# A nanobody interface with a MafI family immunity protein

## The starting design

The target is a MafI family immunity protein from Gammaproteobacteria, or possibly one domain of it, and the binder is a 120-residue nanobody. All structures and binding changes described here are a computational model's predictions, not observations.

Target sequence: MSDSIDIKIANKKVSTLLNQCREVLCEDAIGEVVHYIEHSEPEIAFEGLLIELMQVDELPQNVDKISCIELGKHLNLDSESVLDDDFWAKFITFIQKPTGSS

Starting design: QVQLQESGGGLVQPGGSLRLSCAASGLTSEFFRFSWYRQAPGKERELVATTFALFSYAQYADSVKGRFTISRDNAKNTVSLQMNSLKPEDTAVYYCNLLEVQRGKRENYWGQGTQVTVSS

Predicted complex (target, then binder):
């Protein structure tokens, strides 16, 4: 489906999102997401990243929620998820929650 | 092609435990999802538990949460289902399912099934 340019752009966007979230994730989760980025599987990387964020129930304030949703749609995760068949519904509920400010 | 070998089923009394195992061979990707399904007589096959090979993510049916644990051994491409506090309602044929994932392609594989019977 995607060409190499789309995958390269997607990998970069998922990597940027991961970097924004490192402080709320454990090293094992970070390593697994990096693994999928390095193997050019940005769909799995994004879905896995968001599943980990939902488990810790925290989204860093510097994450642009609109850009995050657009990336998920670009990766077709609104119709074809890999890890969790209910991913998109859970993700939308999660991303649209008000985030606290410190 | 991918082949799945299930084991560990049997007859057990209510409250007992069993451990199911499923070994995969012939994988061409390191990106795969293991699931356990079950089918009781006269019922549709239902998802019991699922896990992905490289994440510590696991998902369970509500009816088994707290009693069943899925775990994997990625070096041996094996998944296990530890079933504790078994009830007669858990009686079913249990099937191993593997979804092998590559960019843009998904392939499902099924085991032959193993019978679990929970009875006094």
């Amino acid at each position: 489906m995607s060409d190499s340019i789309d995958i390269k752009i997607a990998n970069k966007k998922v990597s940027t999102l991961l970097n924004q979230c490192r402080e709320v994730l454990c090293e094992d989760a970070i390593g697994e997401v990096v693994h999928y980025i390095e193997h050019s599987e940005p769909e799995i990387a994004f879905e896995g990243l968001l599943i980990e964020l939902m488990q810790v129930d925290e989204l860093p304030q510097n994450v642009d929620k609109i850009s995050c949703i657009e990336l998920g749609k670009h990766l077709n995760l609104d119709s074809e998820s890999v890890l969790d068949d209910d991913f998109w519904a859970k993700f939308i509920t999660f991303i649209q929650k008000p985030t606290g400010s410190s | 092609q991918v082949q799945l070998q299930e084991s560990g089923g049997g007859l057990v009394q209510p409250g007992g435990s069993l451990r199911l195992s499923c070994a995969a061979s012939g994988l061409t990707s390191e990106f795969f999802r293991f699931s356990w399904y079950r089918q009781a007589p006269g019922k549709e096959r239902e998802l019991v538990a699922t896990t992905f090979a490289l994440f510590s993510y696991a998902q369970y049916a509500d009816s088994v949460k707290g009693r069943f644990t899925i775990s994997r051994d990625n070096a041996k491409n094996t998944v296990s289902l530890q079933m504790n506090s078994l009830k007669p309602e858990d009686t079913a044929v249990y099937y191993c399912n593997l979804l092998e994932v590559q960019r843009g392609k998904r392939e499902n594989y099924w085991g032959q099934g193993t019978q679990v019977t929970v009875s006094s």

Residues are numbered sequentially along each chain, not by an antibody scheme. The binder's F31 (CDR1) and F52, L54 and F55 (CDR2) gather around target Y36, while its Y57 rests on target I51. Binder R33, Q59 and R106 meet the acidic target loop running from E80 to D85.

## Contacts across the three CDRs

R106Y, in CDR3, makes the design less likely to bind, by the model. The arginine lies against target E80 and forms a salt bridge with it, which neutral tyrosine cannot do. The mutant has no reliable pose.

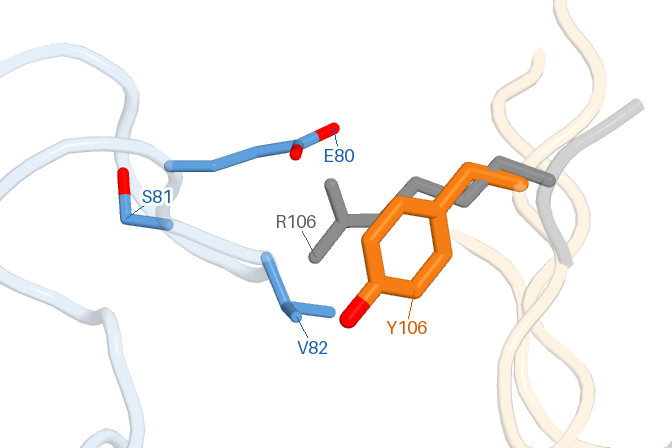
R106Y near target E80, S81 and V82, with the old side chain in gray, the new one in orange and target residues in blue. Dashes in these pictures mark polar contacts in a single prediction; only those that persist from model to model count as bonds in the text.

F31I, in CDR1, leaves the predicted chance of binding about the same, and the starting design stays. Isoleucine keeps the phenylalanine's contacts with target Y36, E41 and I44 but misses H39, and binder E30 loses its hydrogen bond to target H35. A smaller hydrophobic group appears adequate in this design.

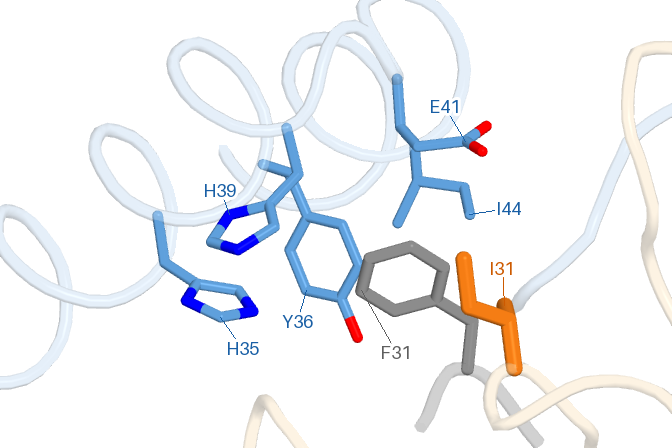
F31I with target H35, Y36, H39, E41 and I44.

With R33H, also in CDR1, the model rates binding as less likely. R33 forms a salt bridge with target D85 and a hydrogen bond to the V82 backbone. Histidine is shorter and mostly uncharged, so it probably replaces neither, though the mutant's placement is uncertain.

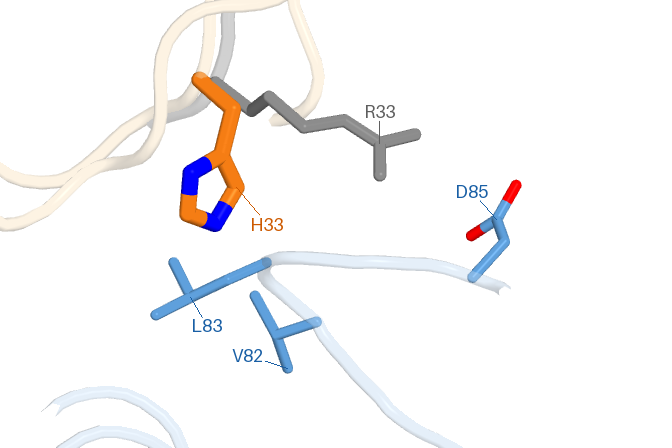
R33H, laid onto the earlier pose, with target V82, L83 and D85.

The CDR3 mutant R103H is about as likely to bind as the start, by the model, and is not kept. Arginine's contact with target I7 gives way to packing and hydrogen bonds with E41, and the backbone of binder F55 gains a hydrogen bond to target E32. The gains and losses may cancel.

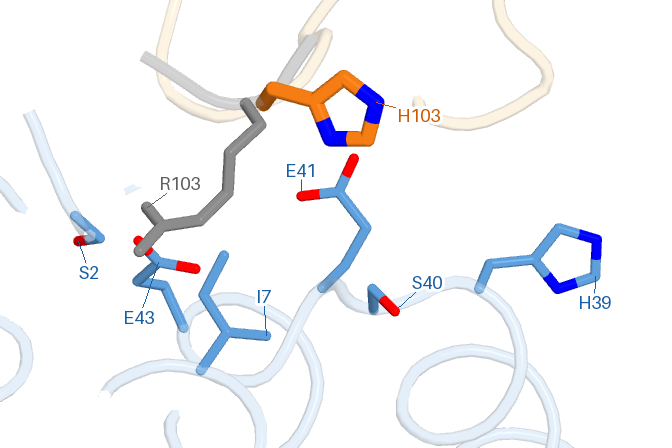
R103H with target I7, H39, S40, E41 and E43.

Q59Y, in CDR2, lowers the modelled likelihood of binding. The glutamine donates a hydrogen bond to target D84, and a bulky, rigid tyrosine may be unable to match that geometry. No dependable pose is available to confirm this.

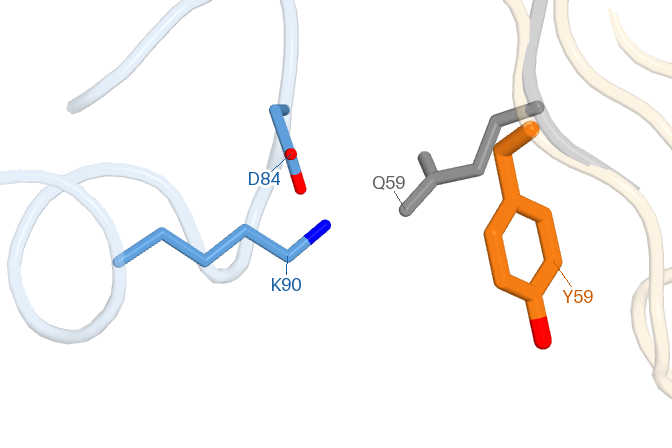
Q59Y, laid onto the earlier pose, with target D84 and K90.

The double mutant F52P with R106Y is predicted to be less likely to bind. It removes both the CDR2 ring that sits among target Y36, I44 and L83 and the salt bridge to E80, and it cannot be placed with confidence. R106Y is unfavorable alone, so the proline's share is unknown.

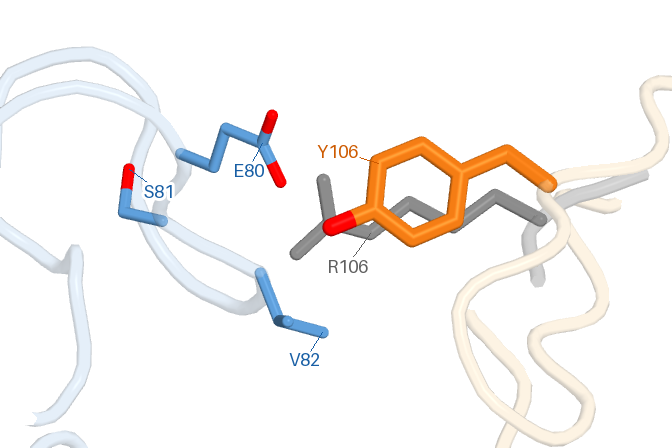
R106Y in the double mutant, laid onto the earlier pose, with target E80, S81 and V82.

Q102E, in CDR3, makes little difference to predicted binding and is set aside. The glutamine has no consistent target contact and the glutamate only grazes target E41, which may be why the added negative charge is tolerated.

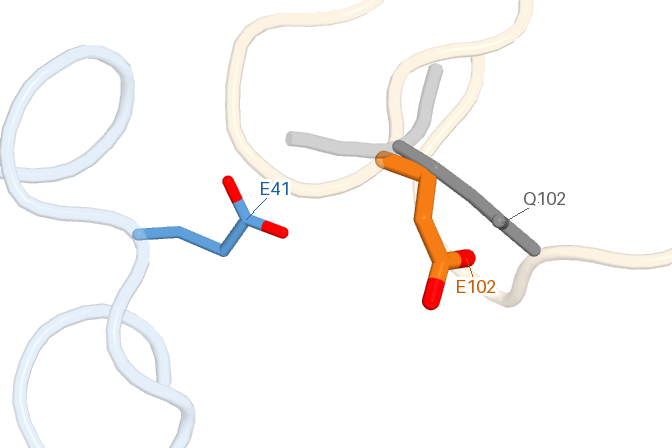
Q102E with target E41.

## CDR2 position 57 and CDR3

Y57F together with L99R is more likely to bind, by the model, and becomes the best design so far. In CDR2, F57 keeps the tyrosine's contact with target I51 and adds target E52 and Q55. In CDR3, where L99 has no steady contact, R99 forms a salt bridge with target D85 and a hydrogen bond to the S81 backbone. Binder F55 also gains target V33, and binder R103 gains E41. Broader packing and charge complementarity are both plausible causes, and neither mutation is tested alone.

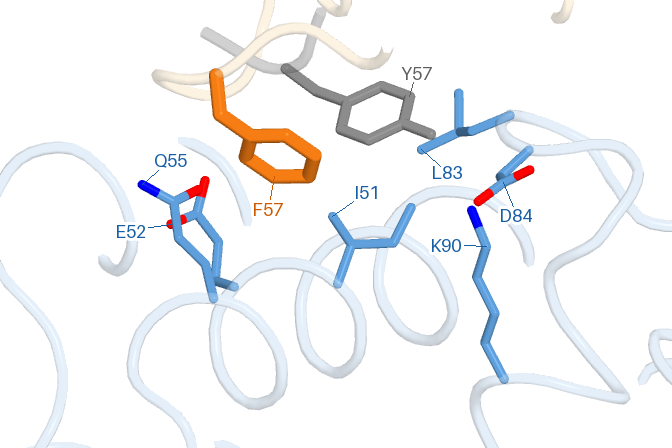
Y57F with target I51, E52, Q55, L83, D84 and K90.

Adding F57M and Q102W to that design makes predicted binding less likely. Methionine replaces the ring lying on target I51, E52 and Q55, while tryptophan adds bulk where glutamine only brushes E41. The pose is unreliable, and either mutation could be responsible.

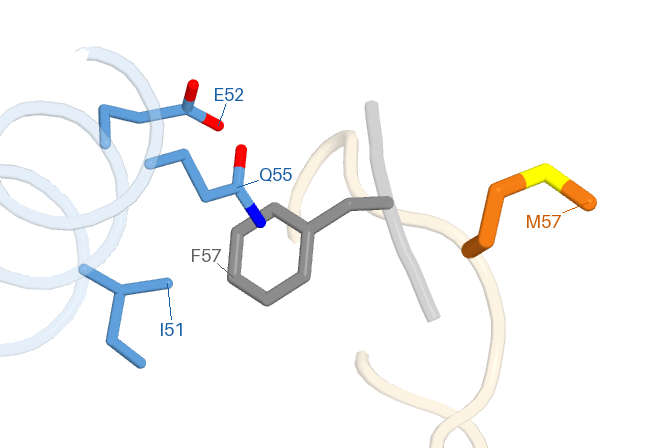
F57M with target I51, E52 and Q55.

R103K also falls behind the best design so far in modelled likelihood of binding. Here R103 contacts target I7, E41 and E43, with a backbone hydrogen bond to E41 and a salt bridge to E43. Lysine only skims the glutamates, and binder F55 loses target V33. Since histidine is tolerated in the earlier design, a flat group able to pack and hydrogen bond may matter more than charge alone.

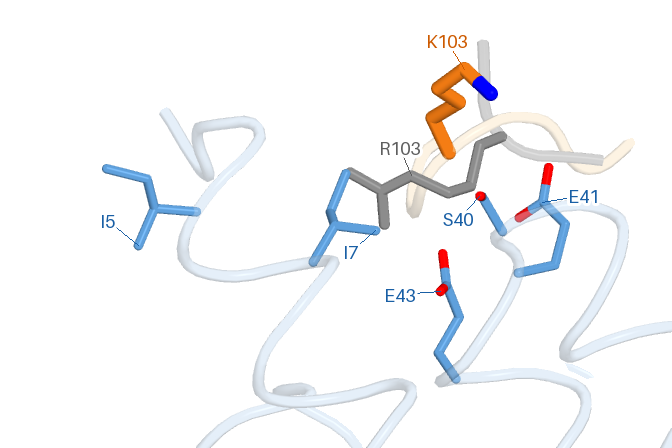
R103K with target I5, I7, S40, E41 and E43.

The model finds R106G less likely to bind. In this design R106 forms its salt bridge with target E43, and glycine removes the charged side chain and may loosen the loop. The mutant has no well-defined pose.

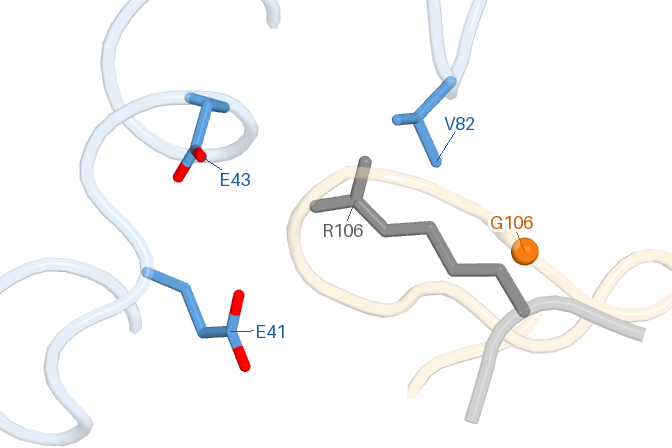
R106G with target E41, E43 and V82.

## The Y36 surface and its surroundings

F31I, now made in the design carrying F57 and R99, reduces the predicted chance of binding. Isoleucine retains target Y36 and I44 but gives up both H39 and E41. Binder F55, V101 and R103 also lose target V33, I44 and I7, respectively. Compared with the earlier neutral result, this suggests that the value of the ring's reach depends on the rest of the interface.

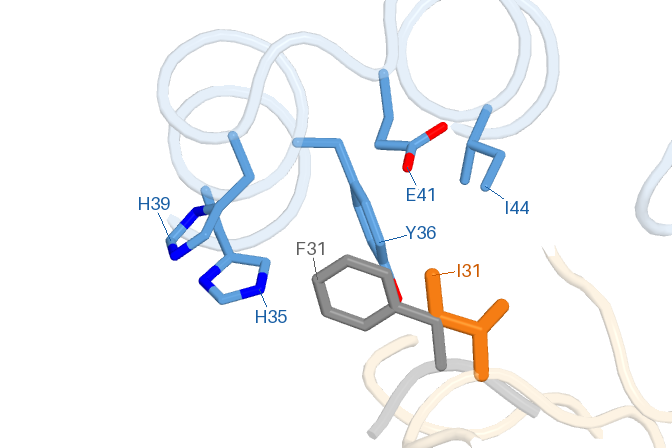
F31I with target H35, Y36, H39, E41 and I44.

L54S, in CDR2, is far more likely to bind, by the model, and is carried forward. Leucine simply rests against target Y36, whereas serine hydrogen bonds to it and also contacts target E32, although binder V101 loses target I44. A small hydroxyl group probably suits this polar edge better than a hydrophobic branch.

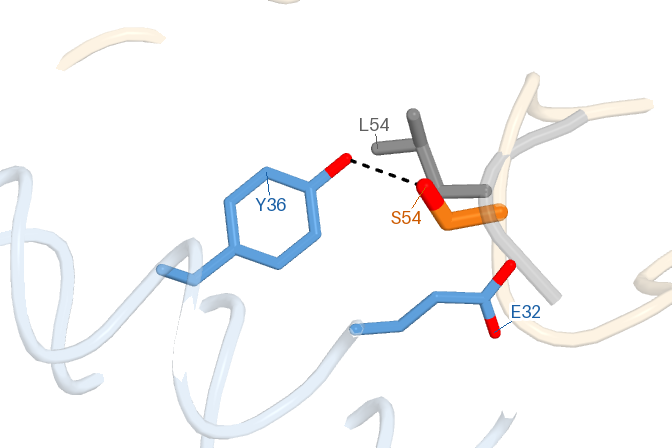
L54S with target E32 and Y36.

On this new background, R106Y makes binding far less likely in the model. The arginine only lightly touches target E43 and V82, while tyrosine settles against E80 and V82. Binder E30 gains hydrogen bonds to target H35 and H39, and binder F57 gains target Q55. However, binder F52 loses target Y36 and I44, and the F55 backbone loses its hydrogen bond to target E32. The binder seems to shift at the expense of its aromatic core. Every replacement tried at 106 also removes a positive charge near acidic residues, which may contribute.

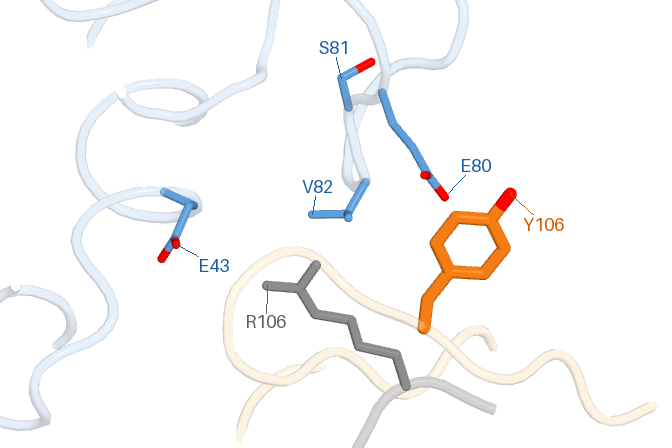
R106Y with target E43, E80, S81 and V82.

F32I, in CDR1, yields a mutant predicted to be far less likely to bind. F32 has no steady target contact, while isoleucine reaches target L83, and binder V101 regains I44. Yet binder F31 loses target I44, and the F55 backbone hydrogen bond to target E32 disappears. F32 may support the loop's shape from within, though contacts alone cannot establish that.

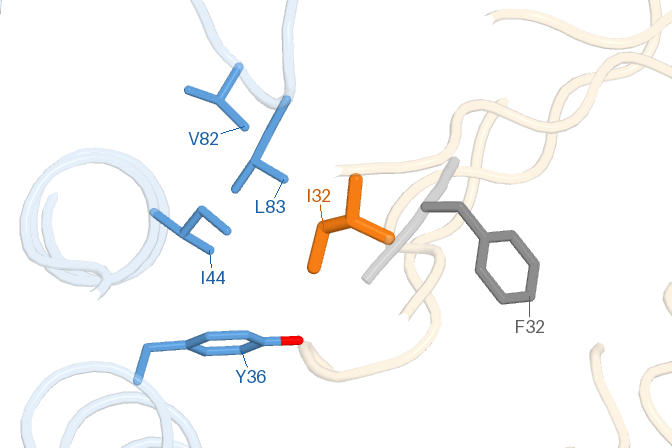
F32I with target Y36, I44, V82 and L83.

A58E, in CDR2, raises the modelled likelihood of binding and is kept. Neither side chain contacts the target consistently. Elsewhere, the binder's framework Y37 gains a hydrogen bond to target D85, and R99 gains packing against target E80 and V82, while binder F55 loses L83 and R103 loses packing against I7 and E41. The effect appears indirect, and these contacts do not clearly explain it.

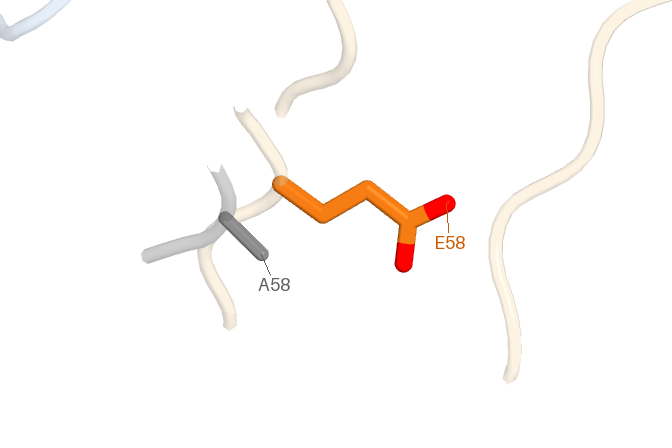
A58E, with no target residue close enough to be drawn.

## The final design

The best design overall carries L54S, Y57F, A58E and L99R. By the model, it is far more likely to bind than the start, and its interface is predicted with confidence.

Final design: QVQLQESGGGLVQPGGSLRLSCAASGLTSEFFRFSWYRQAPGKERELVATTFASFSFEQYADSVKGRFTISRDNAKNTVSLQMNSLKPEDTAVYYCNLREVQRGKRENYWGQGTQVTVSS

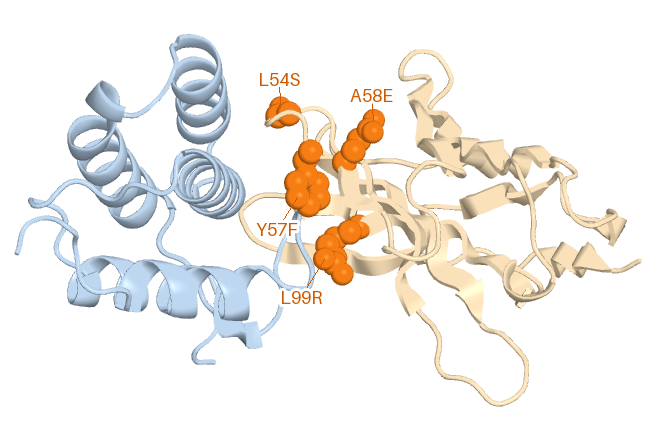
The final complex, with the target in pale blue, the binder in pale orange and the side chains that differ from the start as orange spheres.

## What the target wants from a binder

On the surface around target Y36 and I44, the predictions favor an aromatic cluster of binder F31, F52 and F55, with a small hydrogen-bonding serine at 54 on its edge. Binder F57 covers target I51, although its benefit cannot be separated from that of R99.

Along the acidic loop, they favor long basic side chains and hydrogen-bond donors. Binder R33 and R99 pair with target D85, R99 and R106 engage E80, and Q59 bonds to D84. Binder R103 lies at target E41, where histidine is tolerated in the starting design but lysine later fares worse. Glutamate is favored at binder position 58 despite making no steady contact.

The predictions argue against replacing R33 or R106 with uncharged residues, enlarging Q59 to tyrosine, or exchanging F31 or F32 for isoleucine in the improved designs. A new local contact is not enough when the aromatic cluster loses its own contacts with the target.